Editing a minibinder against Archaeoglobus MopB

The binder covers a surface of the Archaeoglobus molybdenum-pterin-binding protein (MopB) made of two β-strands, one near each end of the chain, and a helix rich in aromatic and aliphatic side chains. The 63-residue binder pairs its first strand with the target's C-terminal strand and its fourth with the N-terminal one.

Target sequence: MDIRFRVWIEKGGNHVAGKGGVAILKAIEEEGSISAASKKLGMSYRYVWGYIKKMEEVIGKVVESEKGGSGGGKTVLTEKGREIVRLYEFYESIVKKLASGDFERVEVRDGKVTPEVQDGEYVLIKL

Starting binder: MPRPYPNTLKIIRLDSGAVHEMTARIDDDGELIARIRREGTDDFSAVLALTDDAARYFLSLLD

Structure prediction before any mutation:
């Protein structure tokens, strides 16, 4: 069974970023410039810049220059930009695990999980 | 007894105790639209759109 879904982040009902927007932000963080990020992704510079500008119209700055005073900075994500990436990846990971059956049903009673699970990081979905 | 659409679910991050709520409905085009946000805020929301096959699967998980 092939489960297909689309996930994106909104603020106040306005689209901020989906898979493509998050890929752009991650590539900028990795490459240090919008130009290099666009080349890596096989997207035009105009398209990437336009996507970023549209995100920023909704939520404010998501990229900024890292300054050293020499004029030789690189482009990095703002905290807002990093937050979008973290939120998208968190929610996408939950959806993927649900879609693939990668979860356990448990009962929690008096703070104890039954059956016991391996050590790790978990989320609990309360029914 | 199957429901026409899911109820609100709570998603709890165990490392922080942060609670997120997911609500869902079927839109006019028959797609399942789920919205997930941190409980009690108007901050960012994740929106999930599912095709018919995926929607039937996800609804089965809620019962």
């Amino acid at each position: 069974m092939d489960i297909r879904f689309r996930v994106w982040i909104e603020k106040g009902g306005n689209h901020v970023a989906g898979k493509g927007g998050v890929a752009i932000l991650k590539a900028i963080e990795e490459e240090g410039s919008i130009s290099a990020a666009s080349k890596k992704l096989g997207m035009s510079y105009r398209y990437v810049w336009g996507y970023i500008k549209k995100m920023e119209e909704v939520i404010g700055k998501v990229v900024e220059s890292e300054k050293g005073g020499s004029g030789g900075g690189k482009t990095v994500l703002t905290e807002k930009g990093r937050e979008i990436v973290r939120l998208y990846e968190f929610y996408e990971s939950i959806v993927k695990k649900l879609a693939s059956g990668d979860f356990e049903r448990v009962e929690v009673r008096d703070g104890k999980v039954t059956p016991e699970v391996q050590d790790g990081e978990y989320v609990l979905i309360k029914l | 007894m199957p429901r026409p659409y899911p109820n609100t679910l709570k998603i709890i991050r165990l490392d922080s105790g942060a609670v997120h709520e997911m609500t869902a409905r079927i839109d006019d085009d028959g797609e399942l639209i789920a919205r997930i946000r941190r409980e009690g805020t108007d901050d960012f929301s994740a929106v999930l759109a599912l095709t018919d096959d995926a929607a039937r699967y996800f609804l089965s998980l809620l019962d």

Binding has not been measured, and every structure and outcome here is a computed prediction. Each round edits the baseline, the best binder so far.

Round 1 tries K10I/Y57V, and predicted affinity is about the same. I10 lies against target F103, R105, I125 and L127 in a shifted pose, while V57 keeps only target M1, giving up the tyrosine's contacts with I3, L98 and A99. Gains and losses may cancel. The starting design remains the baseline.

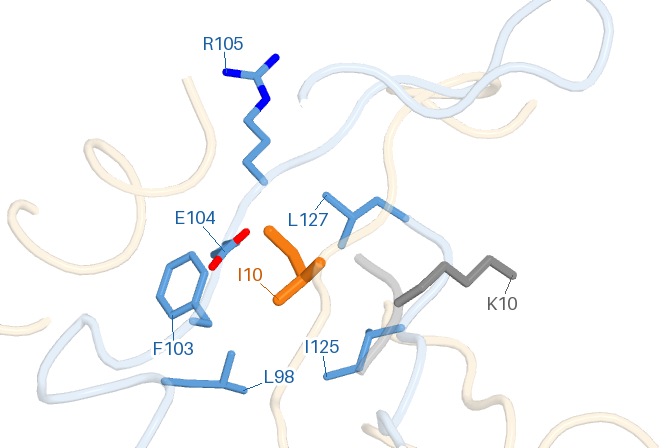
K10I near target F103, R105, I125 and L127, with the old binder overlaid on the new pose (old side chain gray, new orange, target blue). Here and below, any dashes link polar atoms that lie close in one sampled model; the description keeps to bonds found in a majority of the models.

In round 2, F44K/A54F underperforms in silico and is dropped. Binder F44 sits among target I9, I59, I84 and L87, while A54 only grazes target I3 and R4. The variant cannot be placed reliably. Lysine may suit that hydrophobic patch poorly, or the new ring may crowd the target's N-terminus.

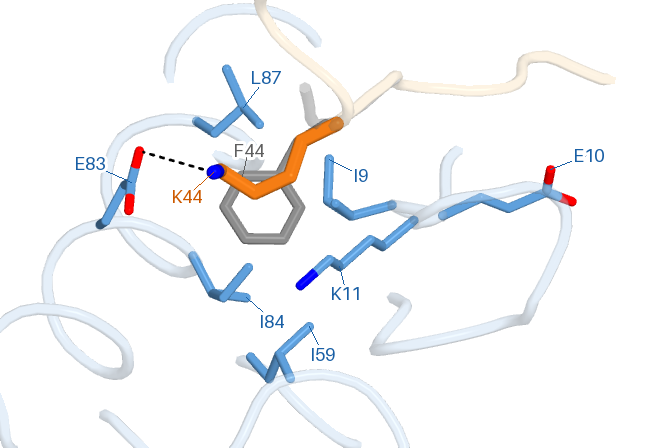
F44K beside target I9, K11, I59, I84 and L87.

Round 3, L9A/L61Y, leaves predicted affinity essentially level. Alanine gives up most of the leucine's packing against target I125 and L127, while Y61 meets target F103 as L61 does. The large side chain at 9 seems dispensable in this combination, and the baseline stays.

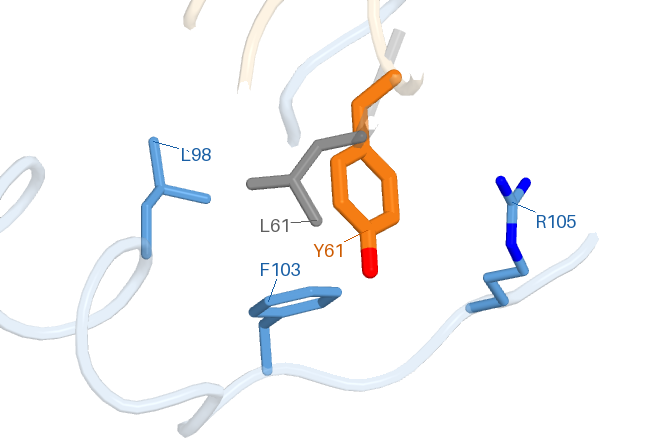
L61Y with target L98, F103 and R105.

Round 4 introduces A46G/T51S, which is predicted to stabilize the complex. Glycine gives up the alanine's packing against target Y91, but S51 forms a backbone hydrogen bond with target R4, which T51 hardly reaches. Binder I11 also gains target I94. The smaller residues may let the chains settle together more closely. Both edits are kept.

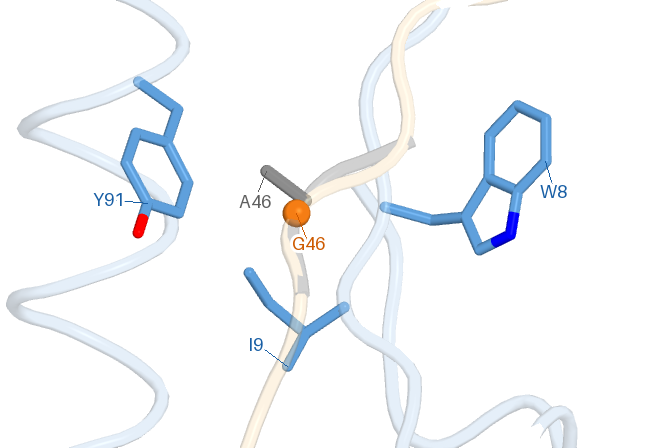
A46G next to target W8, I9 and Y91.

With K10Y/G46E/V47I/S51E in round 5, predicted affinity is much lower. In the baseline, binder K10, V47 and S51 make backbone hydrogen bonds to target K126, W8 and R4, respectively. Glutamate at 46 might be hard to fit near target W8 and Y91, but four edits and no dependable pose leave the cause open. None is kept.

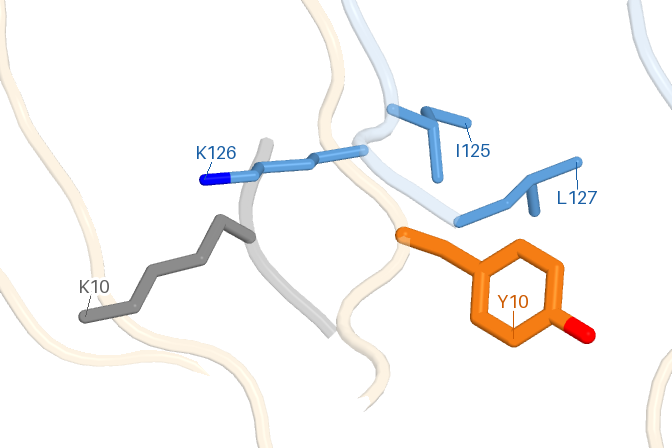
K10Y overlaid on the earlier pose, near target I125, K126 and L127.

Round 6 tries R13D/H20F/S45I/L50E, which outperforms the baseline in silico. Where L50 meets only target F5, E50 lies along R4, F5 and R6, hydrogen bonding to R4 and forming a salt bridge with R6. F20 loses the histidine's hydrogen bond to target Y91 but adds I94 to its contacts with F90 and Y91. I45 trades the serine's backbone bond with target E10 for packing against W8, I9 and Y91, and D13 largely lets go of target F90.

The strand pairing shifts as well: binder K10 now bonds to target V123 instead of K126, and binder 44, 46 and 48 pair with target E10, W8 and R6. Charge matching and added hydrophobic contact plausibly both help, though no edit is isolated. All four enter the baseline.

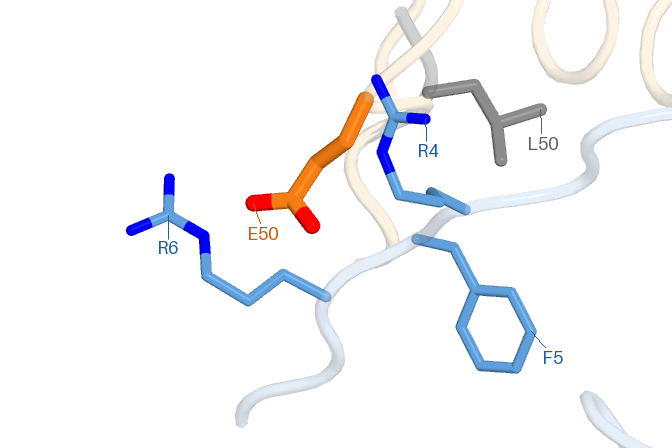
L50E at target R4, F5 and R6, with the old binder overlaid on the new pose.

Round 7, L48I/E50L, is predicted to destabilize the complex. Position 48 leaves target R6 and W8 for V7 and V95, and L50 retains only target F5, without the R4 hydrogen bonds or R6 salt bridge. The binder's first strand slips back to its earlier pairing, suggesting that one or both replaced residues help hold the newer one. The baseline stands.

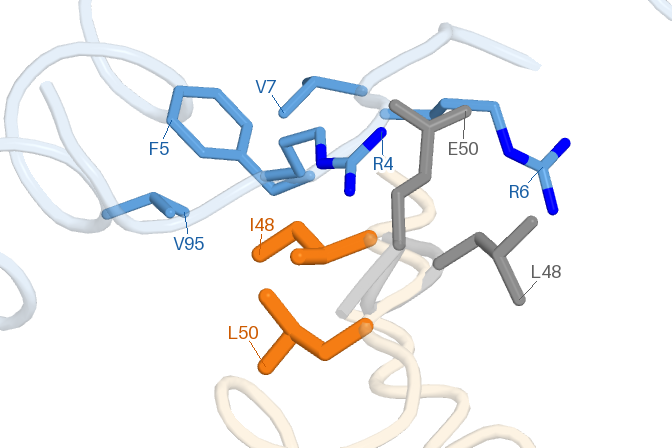
L48I/E50L near target R4, F5, R6, V7 and V95, with the old binder overlaid on the new pose.

Round 8 brings D53V/A54M, and predicted affinity falls sharply. Binder D53 touches target M1 and hydrogen bonds to the backbone of D2, while A54 rests against target I3. Valine cannot make a side-chain hydrogen bond and methionine may be too bulky, though there is no trustworthy pose to confirm either explanation. The pair is discarded.

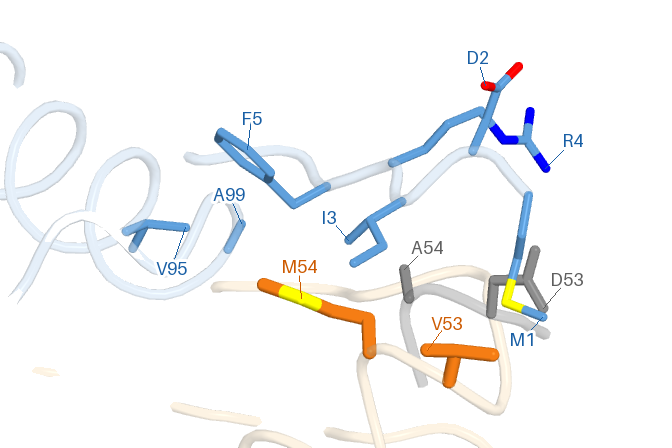
D53V/A54M beside target M1, D2, I3 and R4.

In round 9, Y57L alone underperforms by a wide margin in silico. The tyrosine contacts target I3, L98 and A99 and hydrogen bonds to the L98 backbone. With leucine, the binder's placement becomes uncertain, so Y57 stays. Its reach and hydroxyl probably matter in this baseline, although valine is tolerated alongside K10I in the starting design.

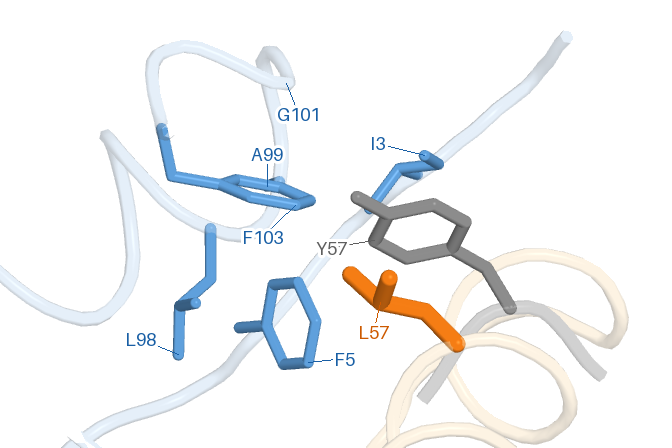
Y57L among target I3, L98, A99 and G101.

Round 10 combines I12V/R35N/R37P/Y57V and gives much lower predicted affinity, with no reliable pose. Binder I12 lies against target Y122 and L124, R35 forms a salt bridge with target E10, and R37 only brushes target Y91. Losing Y57 could be enough, but removing a charge or putting proline in a strand may add to the cost. Nothing carries forward.

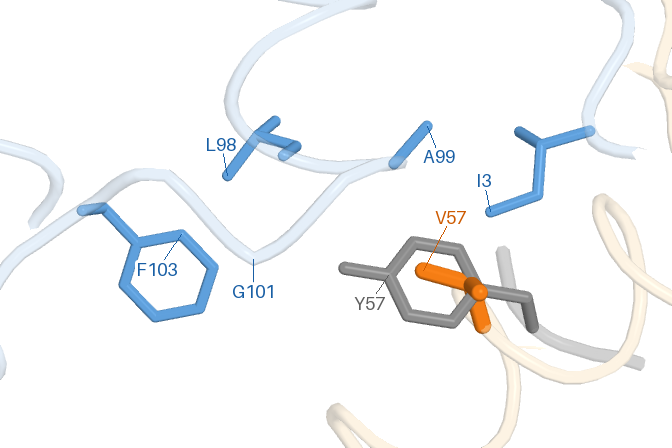
Y57V facing target I3, L98, A99 and F103.

Round 11 makes the single edit I12L, with no appreciable change in predicted affinity. Leucine keeps the backbone bonds to target V123 and I125 and the contact with L124, exchanging Y122 for V113. Strand pairing seems to matter more here than the branching of the side chain. The baseline retains I12.

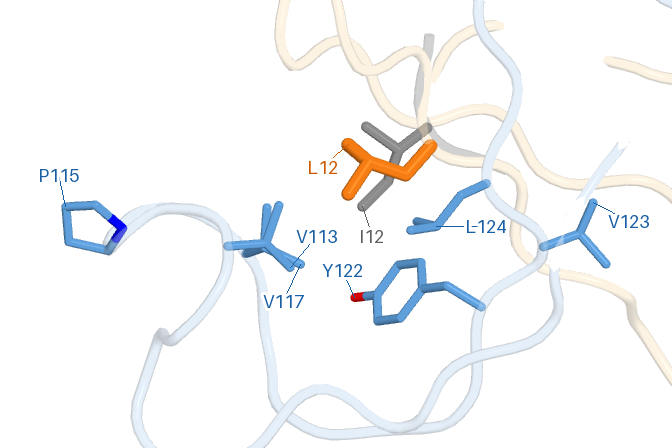
I12L with target V113, Y122, V123 and L124.

In round 12, I11M/F20Y/G46K/Y57P is predicted to destabilize the complex severely and is set aside. Binder I11 and F20 both cover hydrophobic parts of the target helix, and G46 pairs with target W8. The variant's contacts cannot be read with confidence. Proline removes the Y57 side chain and may distort the binder's helix, but any of the four could contribute.

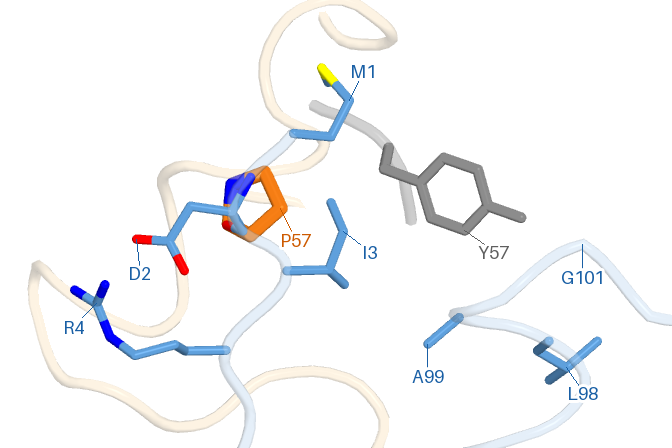
Y57P overlaid on the earlier pose, near target I3, L98 and A99.

Round 13 restores two starting residues with G46A/E50L, and predicted affinity is far lower. A46 touches target Y91 instead of pairing with W8, and L50 loses target R4 and R6. As in round 7, which shares E50L, the older strand pairing returns. This points to E50 as an anchor for the newer pose, possibly helped by G46, and both stay.

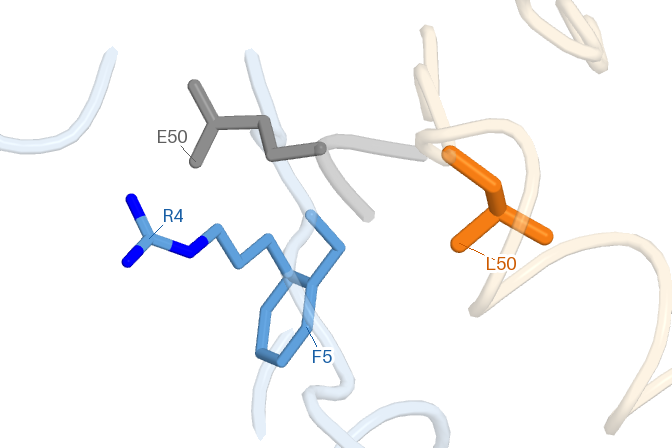
E50L by target R4 and F5, with the old binder overlaid on the new pose.

Round 14, I36V/R38Q, strongly underperforms in silico and is not kept. Both original residues meet target Y91, I36 through packing and R38 through a hydrogen bond. Shorter side chains might support that region or the binder's own fold less well, but without a credible pose the contacts do not explain so large a loss.

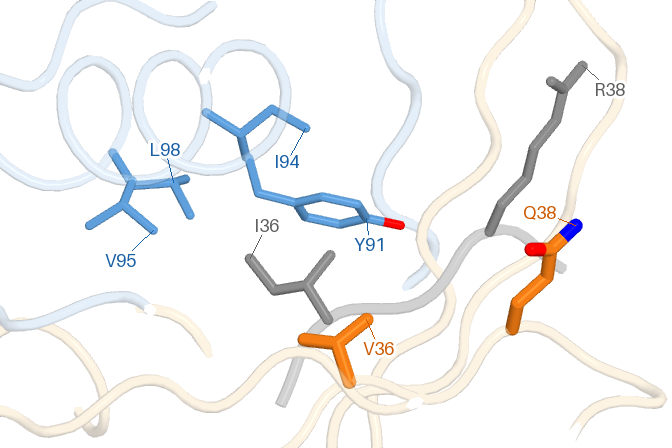
I36V/R38Q near target Y91, I94, V95 and L98.

Round 15 tests I11W, and predicted affinity drops steeply. The isoleucine fits against target L98 and I125, where the helix and C-terminal strand meet. The tryptophan variant has no well-defined placement, probably because its ring system is too large for that space. I11 remains.

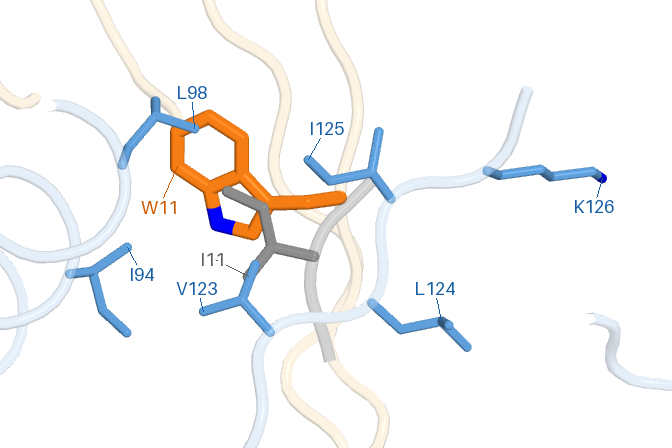
I11W among target I94, L98, V123 and I125.

With F44R in round 16, predicted affinity is higher. Arginine keeps the backbone bond to target E10 and adds a salt bridge to it, and binder R35 gains packing against the same glutamate. F44 has by now left the hydrophobic patch it occupies in round 2. That difference, or the absence of A54F, may explain why a positive charge helps here when F44K/A54F does not. R44 joins the baseline.

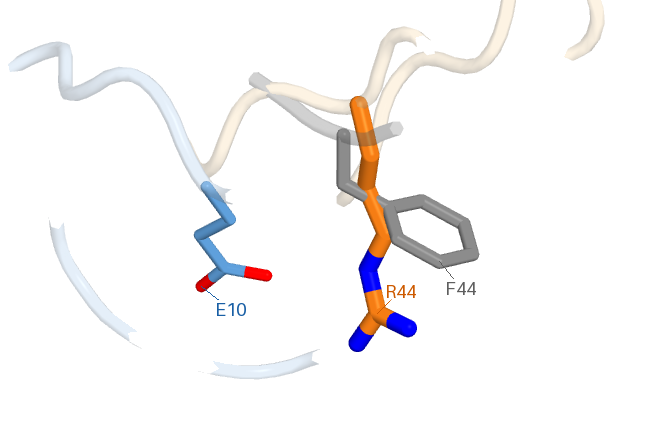
F44R beside target E10.

Round 17 tries L14G/E39I, which is predicted to stabilize the complex. Glycine loses the leucine's packing against target L124 and I125 but keeps the backbone bond to I125. I39 reaches target E116, whereas E39 has no lasting contact. Binder D13, D15 and S16 gain target I94, L127 and F90, while a few contacts lapse, including binder I36 with target Y91. A more flexible loop or less charge repulsion could be responsible. Both edits are kept.

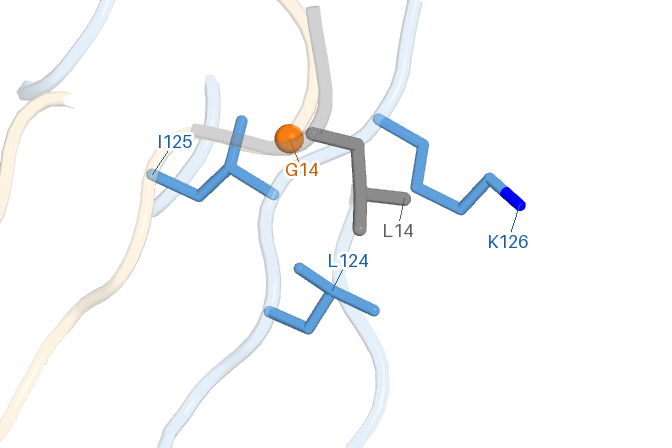
L14G next to target L124, I125 and K126.

The best design overall carries R13D/L14G/H20F/E39I/F44R/S45I/A46G/L50E/T51S, and its predicted affinity is far higher than that of the start, with a confidently modelled interface.

Final binder: MPRPYPNTLKIIDGDSGAVFEMTARIDDDGELIARIRRIGTDDRIGVLAESDDAARYFLSLLD

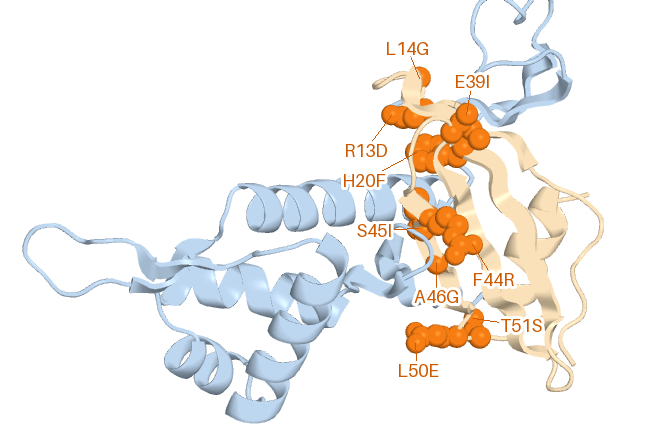
The final complex, with the target pale blue, the binder pale orange and side chains that differ from the start as orange spheres.

The predictions favor a binder that pairs with both target strands: binder 10, 12 and 14 with target V123 and I125, and binder 44, 46, 48 and 50 with target E10, W8, R6 and R4. They favor complementary charges along that second edge, with glutamate at 50 facing target R6 and arginines at 35 and 44 near target E10, although only R35 retains its E10 salt bridge in the final model. Small residues at 14, 46 and 51 and isoleucine at 39 accompany gains, though none is tested alone.

Against the target helix, the preferred binder has a moderately sized aliphatic residue at 11, hydrophobic F20 and I45 at target Y91, and a tyrosine at 57 that reaches the backbone of target L98. Position 12 accepts isoleucine or leucine. In this pose, the predictions argue against tryptophan at 11, replacing Y57 and returning to leucine at 50. Less certainly, since the edits come in groups, they also disfavor bulk at 54, long charged side chains at 46, losing D53, and shortening 36 and 38 together.